Fitting a nanobody to an acyl carrier protein

A glutamate sits on a helix of the Paenibacillus acyl carrier protein, its negative charge next to a nonpolar patch of leucine, isoleucine and methionine. This surface is our target, and the binder is a nanobody. All structures here are predicted, and every binding outcome is inferred from them rather than measured.

Target sequence: MSEQLKSQLHTLVGEIIEVDDFASDAHLSEELSIDSMMLIEIVARIEQRYQVKVAEELLPQMTSVDAIYSVVSGLLSGESEAAAGASE

Starting nanobody: EVQLVESGGGLVQPGGSLRLSCAASGRTSNLFYEGWFRQAPGQEREFVALIYVFYGRTDYSDSAKGRFTISRDNAKNTVYLQMNSLKPEDTGVYFCAAKDIWKGTWDYWGQGTQVTVSS

Co-folded model of the target and the binder:
Amino acid sequence: MSEQLKSQLHTLVGEIIEVDDFASDAHLSEELSIDSMMLIEIVARIEQRYQVKVAEELLPQMTSVDAIYSVVSGLLSGESEAAAGASE
Amino acid sequence: EVQLVESGGGLVQPGGSLRLSCAASGRTSNLFYEGWFRQAPGQEREFVALIYVFYGRTDYSDSAKGRFTISRDNAKNTVYLQMNSLKPEDTGVYFCAAKDIWKGTWDYWGQGTQVTVSS
């Protein structure tokens, strides 16, 4: 599940920048030239796809696909905390 | 870098109005918030209002609510502060500020414009 989520997020970012060959720890601004408009679009697609709300305070942390994964995982696992029992 | 230039300050009677402008130039592509702060002599700089660059959502200090309106002209890359029902306590230097989407602080500041509310 978590590997699928990271892969999905990598693909989502790649679609917006029209590149799929980049490291998941590459810095969105410094290495991938993502500006504020592009990050806002990434967030909007994440909110729509995963039905989560990304608070503004989280935006500075969303510096790479790895960082985005950490943010989104936190939002999702907070709602599915009982899932640890369900995976048995 | 981003440069911010304020204008529109001046001397006004209590109950009067002023419109401040803040023109942004340079590398503005990472800006997310723009806003206004003010500082009276001998006091700390205080928040007045902010606006989201893309969404147009606004927030105000308690002292500004109902009297001040922040707005943005995207074509001119300019933020405005309409100040109505001005009081002597609104006197101070008003600073335009901007925040980068990946930074947690207000990184860019103008030089300030003086607003004086006095009889």

Numbering runs sequentially along each chain, not by an antibody scheme. At the start, binder F32, F54, Y55 and I101 surround target I40, while binder Y33 and R57 meet the glutamate, E56. Every mutation is in the binder, and each mutant is built from and compared with the best design so far, called the reference.

If we make Y55->N, W102->F and T105->D, do we lose affinity? Yes, predicted affinity falls. In the reference, Y55 in CDR2 rests on target I40, W102 in CDR3 covers target L28, S29, L39 and T63, and T105 has no steady partner. The mutant cannot be placed reliably. Shrinking two aromatic side chains may cost packing, but no single mutation can be blamed.

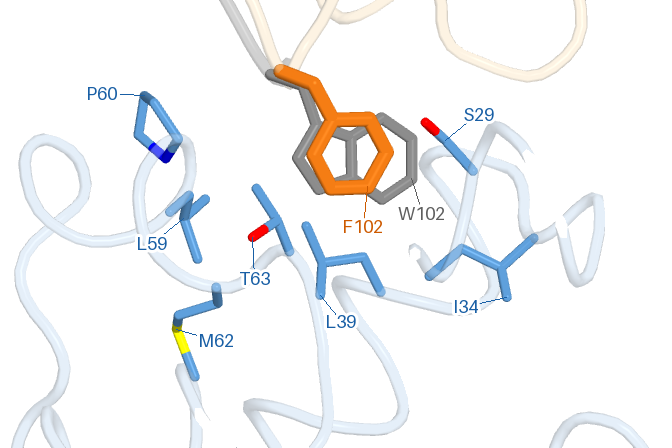
W102->F near target L39, P60 and T63, with the old side chain gray, the new one orange and target residues blue. In every panel, a dashed line is a polar contact in that particular model; the text goes by what most predictions agree on, which may be fewer bonds.

Is the mutant with F32->H and K103->A a stronger binder? No, it is predicted to be weaker. F32 in CDR1 lies against target I40 and L59, whereas K103 in CDR3 only grazes target P60. No trustworthy pose emerges, but the more polar ring at position 32 is the natural suspect.

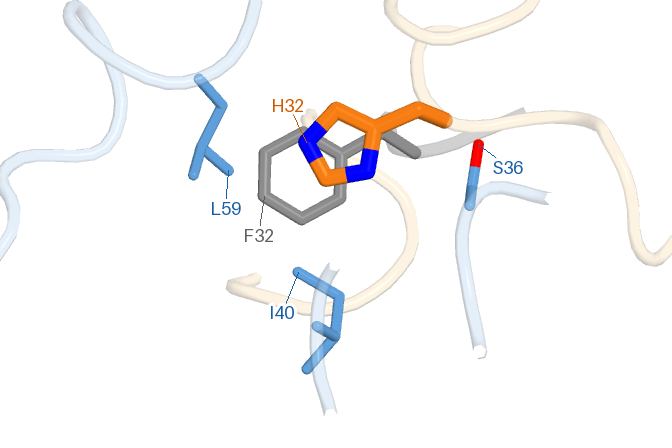
F32->H beside target S36, I40 and L59.

Up, down, or flat: predicted binding after K103->Y? Down. The lysine hardly reaches target P60, and the tyrosine mutant has no dependable pose, so the contacts do not explain this loss.

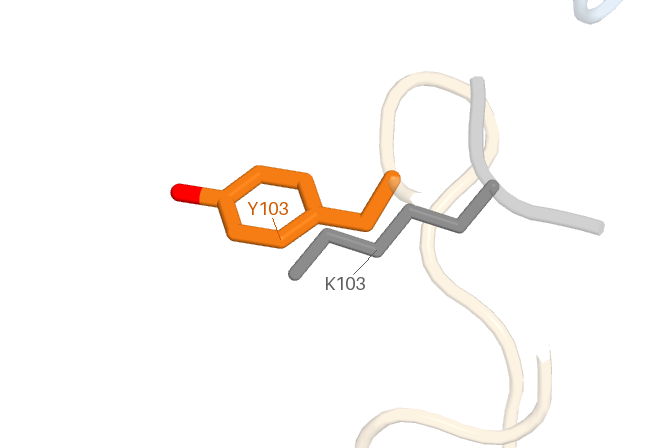
K103->Y, with no target residue close enough to draw.

If we make F32->H alone, do we lose affinity? Yes, computed affinity falls. The pose is again uncertain, but now the mutation is isolated. Histidine is smaller and more polar than phenylalanine, and probably a poorer partner for target I40 and L59.

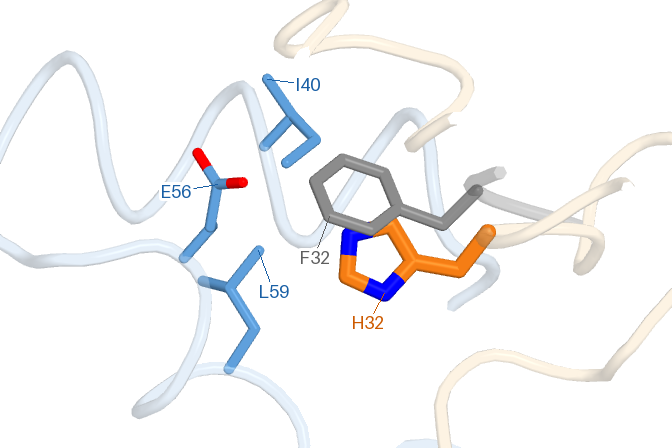
F32->H beside target I40, E56 and L59.

Is the mutant with F32->Y, Y33->K and F54->H a stronger binder? Yes, it is predicted to be stronger. Y32 keeps the packing on target I40 and L59, and also leans on and hydrogen-bonds to E56. K33 replaces a tyrosine's hydrogen bond and packing with a salt bridge to that glutamate. In CDR2, H54 still covers target S36, M37 and I40 and adds a hydrogen bond to S36. Any of these may help, and all three enter the new reference.

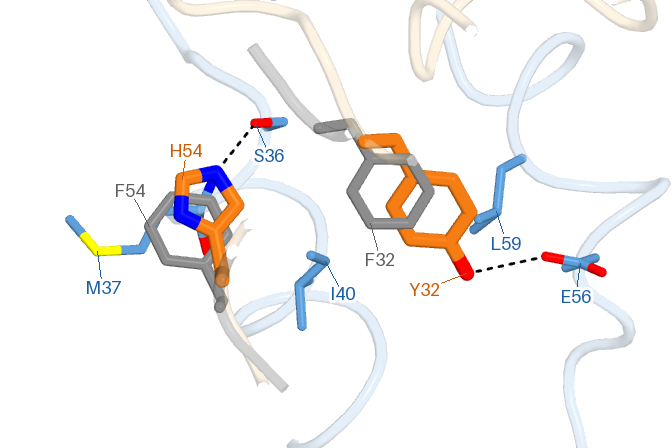
F54->H and F32->Y with target S36, M37, I40, E56 and L59.

Up, down, or flat: predicted binding after S29->G and I101->R? Far down, with no reliable pose. Binder S29 in CDR1 hydrogen-bonds through its backbone to target S36, and I101 in CDR3 nestles among target S36, L39, I40 and L59. Arginine would bring a long, charged chain into that largely nonpolar spot, and glycine may loosen CDR1.

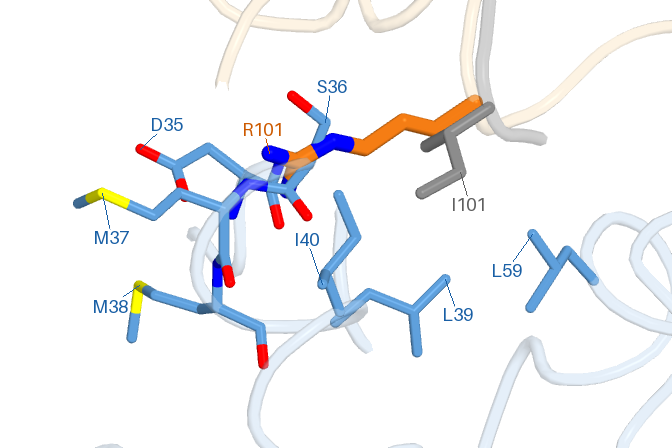
I101->R laid onto the reference pose, near target S36, L39, I40 and L59.

If we make L31->V and Y52->V, do we lose affinity? Yes, it is expected to fall. The backbone of L31 in CDR1 hydrogen-bonds to target S36, and Y52 in CDR2 brushes target E56. The mutant's placement is uncertain. Short, branched valines might support these loops less well, though the contacts leave the cause open.

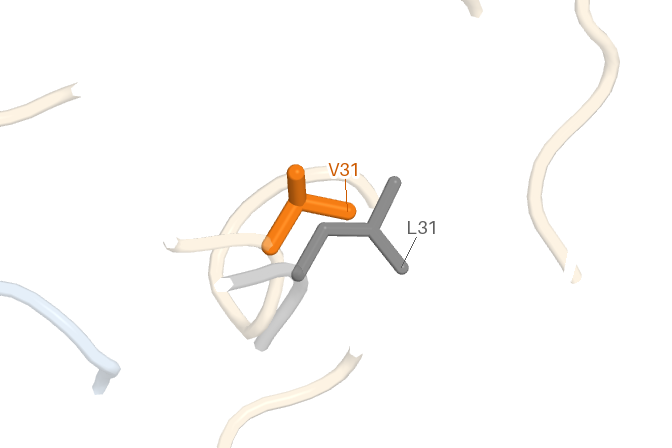
L31->V, with no target residue close enough to draw.

Is the G104->D mutant a stronger binder? Yes, the prediction is stronger. Glycine at this CDR3 position only skims target P60, while aspartate packs against it. Binder W102 also gains target I34, D35 and P60 while leaving L28 and M62, and binder Y32 loses its hydrogen bond to target E56. The benefit may come from a reseated CDR3, since the aspartate forms no salt bridge with the target. D104 joins the reference.

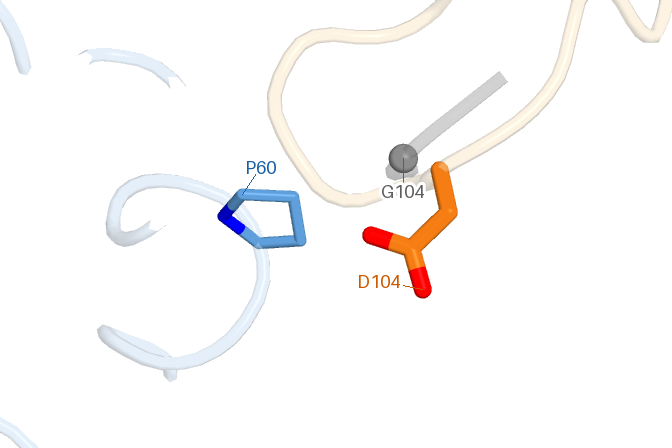
G104->D beside target P60.

Up, down, or flat: predicted binding after I101->N? Sharply down, and no convincing pose remains. Asparagine is close to isoleucine in size, so the likely trouble is burying a polar amide against target L39, I40 and L59.

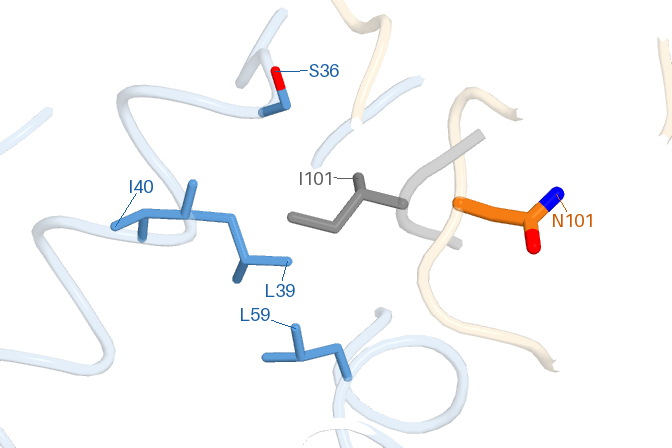
I101->N laid onto the reference pose, among target S36, L39, I40 and L59.

If we make S29->G, N30->Q and K33->V, do we lose affinity? Yes, predicted affinity falls steeply. In the reference, binder S29 hydrogen-bonds to target S36, binder N30 does so to target S29, and K33 pairs with target E56. Valine cannot keep that salt bridge, but with three CDR1 mutations and an unresolved pose, its share of the loss is unknown.

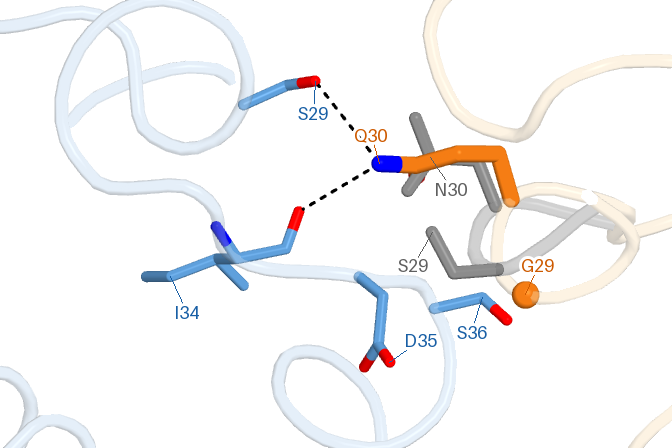
N30->Q and S29->G near target S29, I34, D35 and S36.

Is the mutant with Y32->H and V53->I a stronger binder? No, it is modelled as far weaker, without a settled pose. Y32 spans target I40, E56 and L59, while V53 in CDR2 makes no lasting contact. Histidine has already hurt at position 32, so it is the likelier cause.

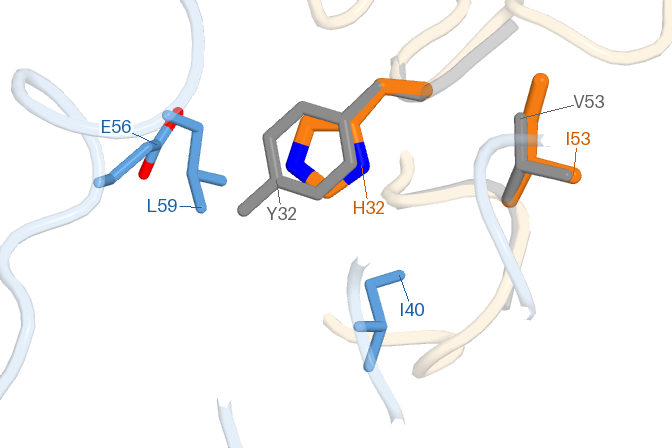
Y32->H and V53->I laid onto the reference pose, with target I40, E56 and L59.

Up, down, or flat: predicted binding after Y32->H and K103->A? Far down, and the placement is unreliable. K103 has only a glancing contact with target P60 to lose. The common thread is H32, which suggests that target I40 and L59 prefer a larger, more hydrophobic ring.

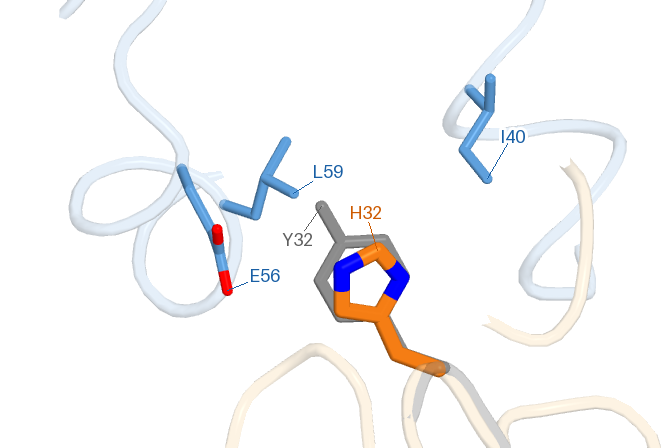
Y32->H laid onto the reference pose, beside target I40, E56 and L59.

If we make R27->T, S29->Y and Y52->S, do we lose affinity? Yes, computed affinity drops a long way. R27 in CDR1 just reaches target E30, binder S29 holds target S36 through its backbone, and Y52 by now packs against and hydrogen-bonds to target E56. Serine is probably too short to do the same, and a bulky Y29 may disturb CDR1, but there is no credible pose to check.

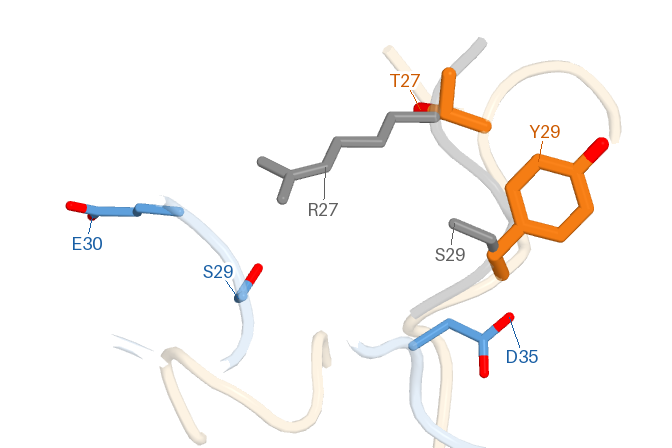
S29->Y and R27->T near target S29, E30 and D35.

Is the mutant with Y55->D and K103->A a stronger binder? Yes, it is predicted to be stronger. D55 gives up the tyrosine's contact with target I40 and finds no steady replacement, while A103 grazes target P60 as lysine did. Binder W102 and D104 also lose their packing on target D35 and P60, respectively. The contacts do not account for the gain. Both mutations pass into the reference.

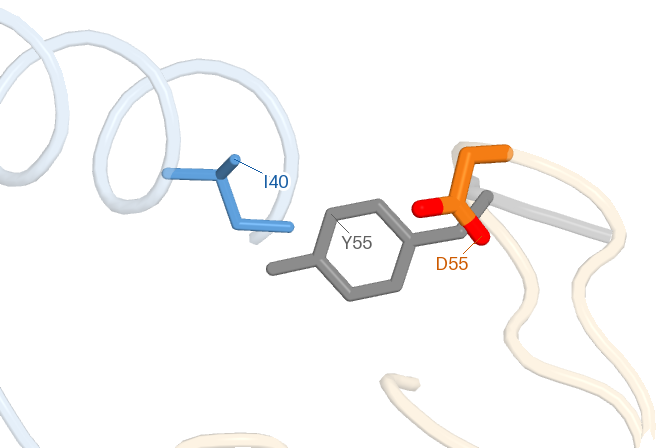
Y55->D near target I40.

Up, down, or flat: predicted binding after S29->Y and I101->T? Far down, with no clear pose. Threonine branches like isoleucine but offers target L39, I40 and L59 less hydrocarbon and a hydroxyl. This fits the other losses at position 101, although Y29 could also upset the backbone bonds to target S36.

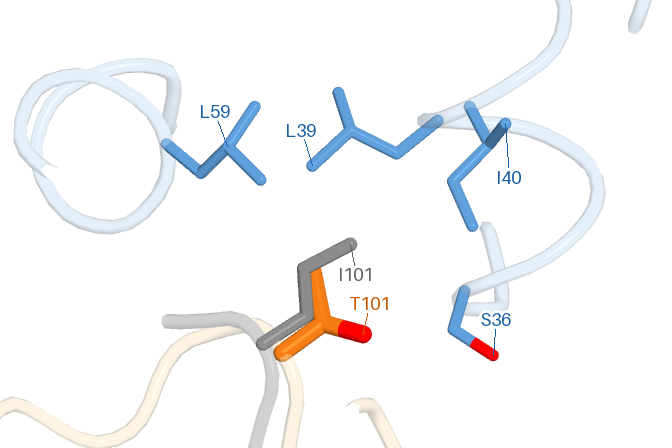
I101->T among target S36, L39, I40 and L59.

If we make S29->L and A103->N, do we lose affinity? Yes, predicted affinity falls. Yet L29 keeps the backbone hydrogen bonds to target S36, N103 still skims target P60, and binder D104 regains its packing on that proline. The contacts offer no reason for the decline, and the reference stands.

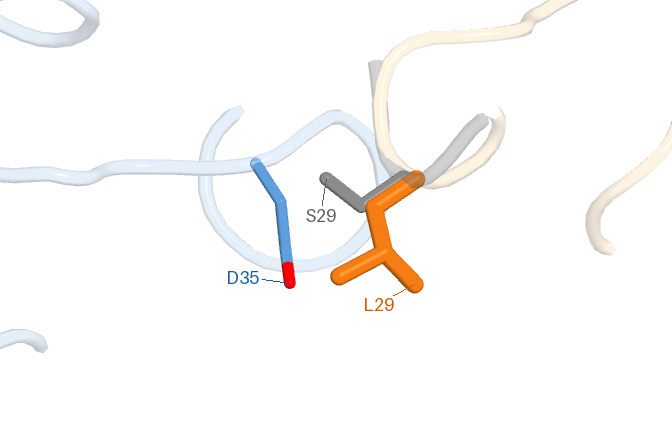
S29->L near target D35.

The best design therefore carries F32->Y, Y33->K, F54->H, Y55->D, K103->A and G104->D. It is predicted to bind far better than the start, with moderate confidence in the modelled interface.

Its sequence: EVQLVESGGGLVQPGGSLRLSCAASGRTSNLYKEGWFRQAPGQEREFVALIYVHDGRTDYSDSAKGRFTISRDNAKNTVYLQMNSLKPEDTGVYFCAAKDIWADTWDYWGQGTQVTVSS

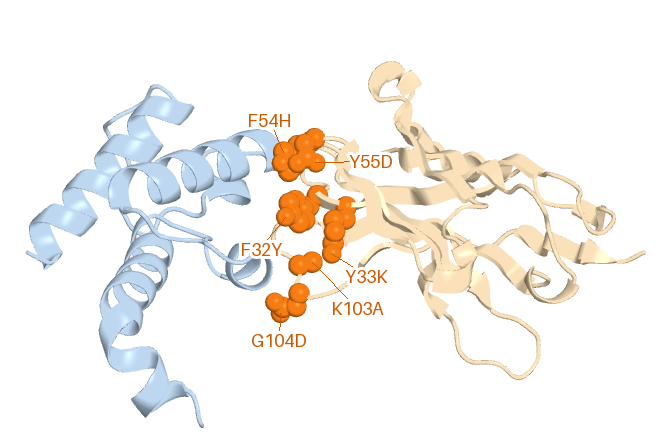
The whole final complex, with the target pale blue, the binder pale orange and side chains that differ from the start as orange spheres.

What the predictions favor against this target is a nonpolar center with polar partners around it. Binder position 101 wants isoleucine against target L39, I40 and L59, and position 32 wants tyrosine or phenylalanine over target I40 and L59. W102 supplies a broad ring reaching target I34, L39, P60 and T63, though it is never mutated alone. At the rim, the favored design meets target E56 with a positive K33 and a hydrogen-bonding Y52, lays H54 on target M37 and I40, and holds target S36 with the backbone of binder S29 and L31. Aspartate is preferred to glycine at 104, while D55 and A103 are supported only as a pair.

The predictions argue most clearly against polar or charged residues at 101 and histidine at 32, and they also disfavor tyrosine at 103. Binder S29 and Y52 are best kept as well, since every mutant that replaces either fares worse, although always in the company of other mutations.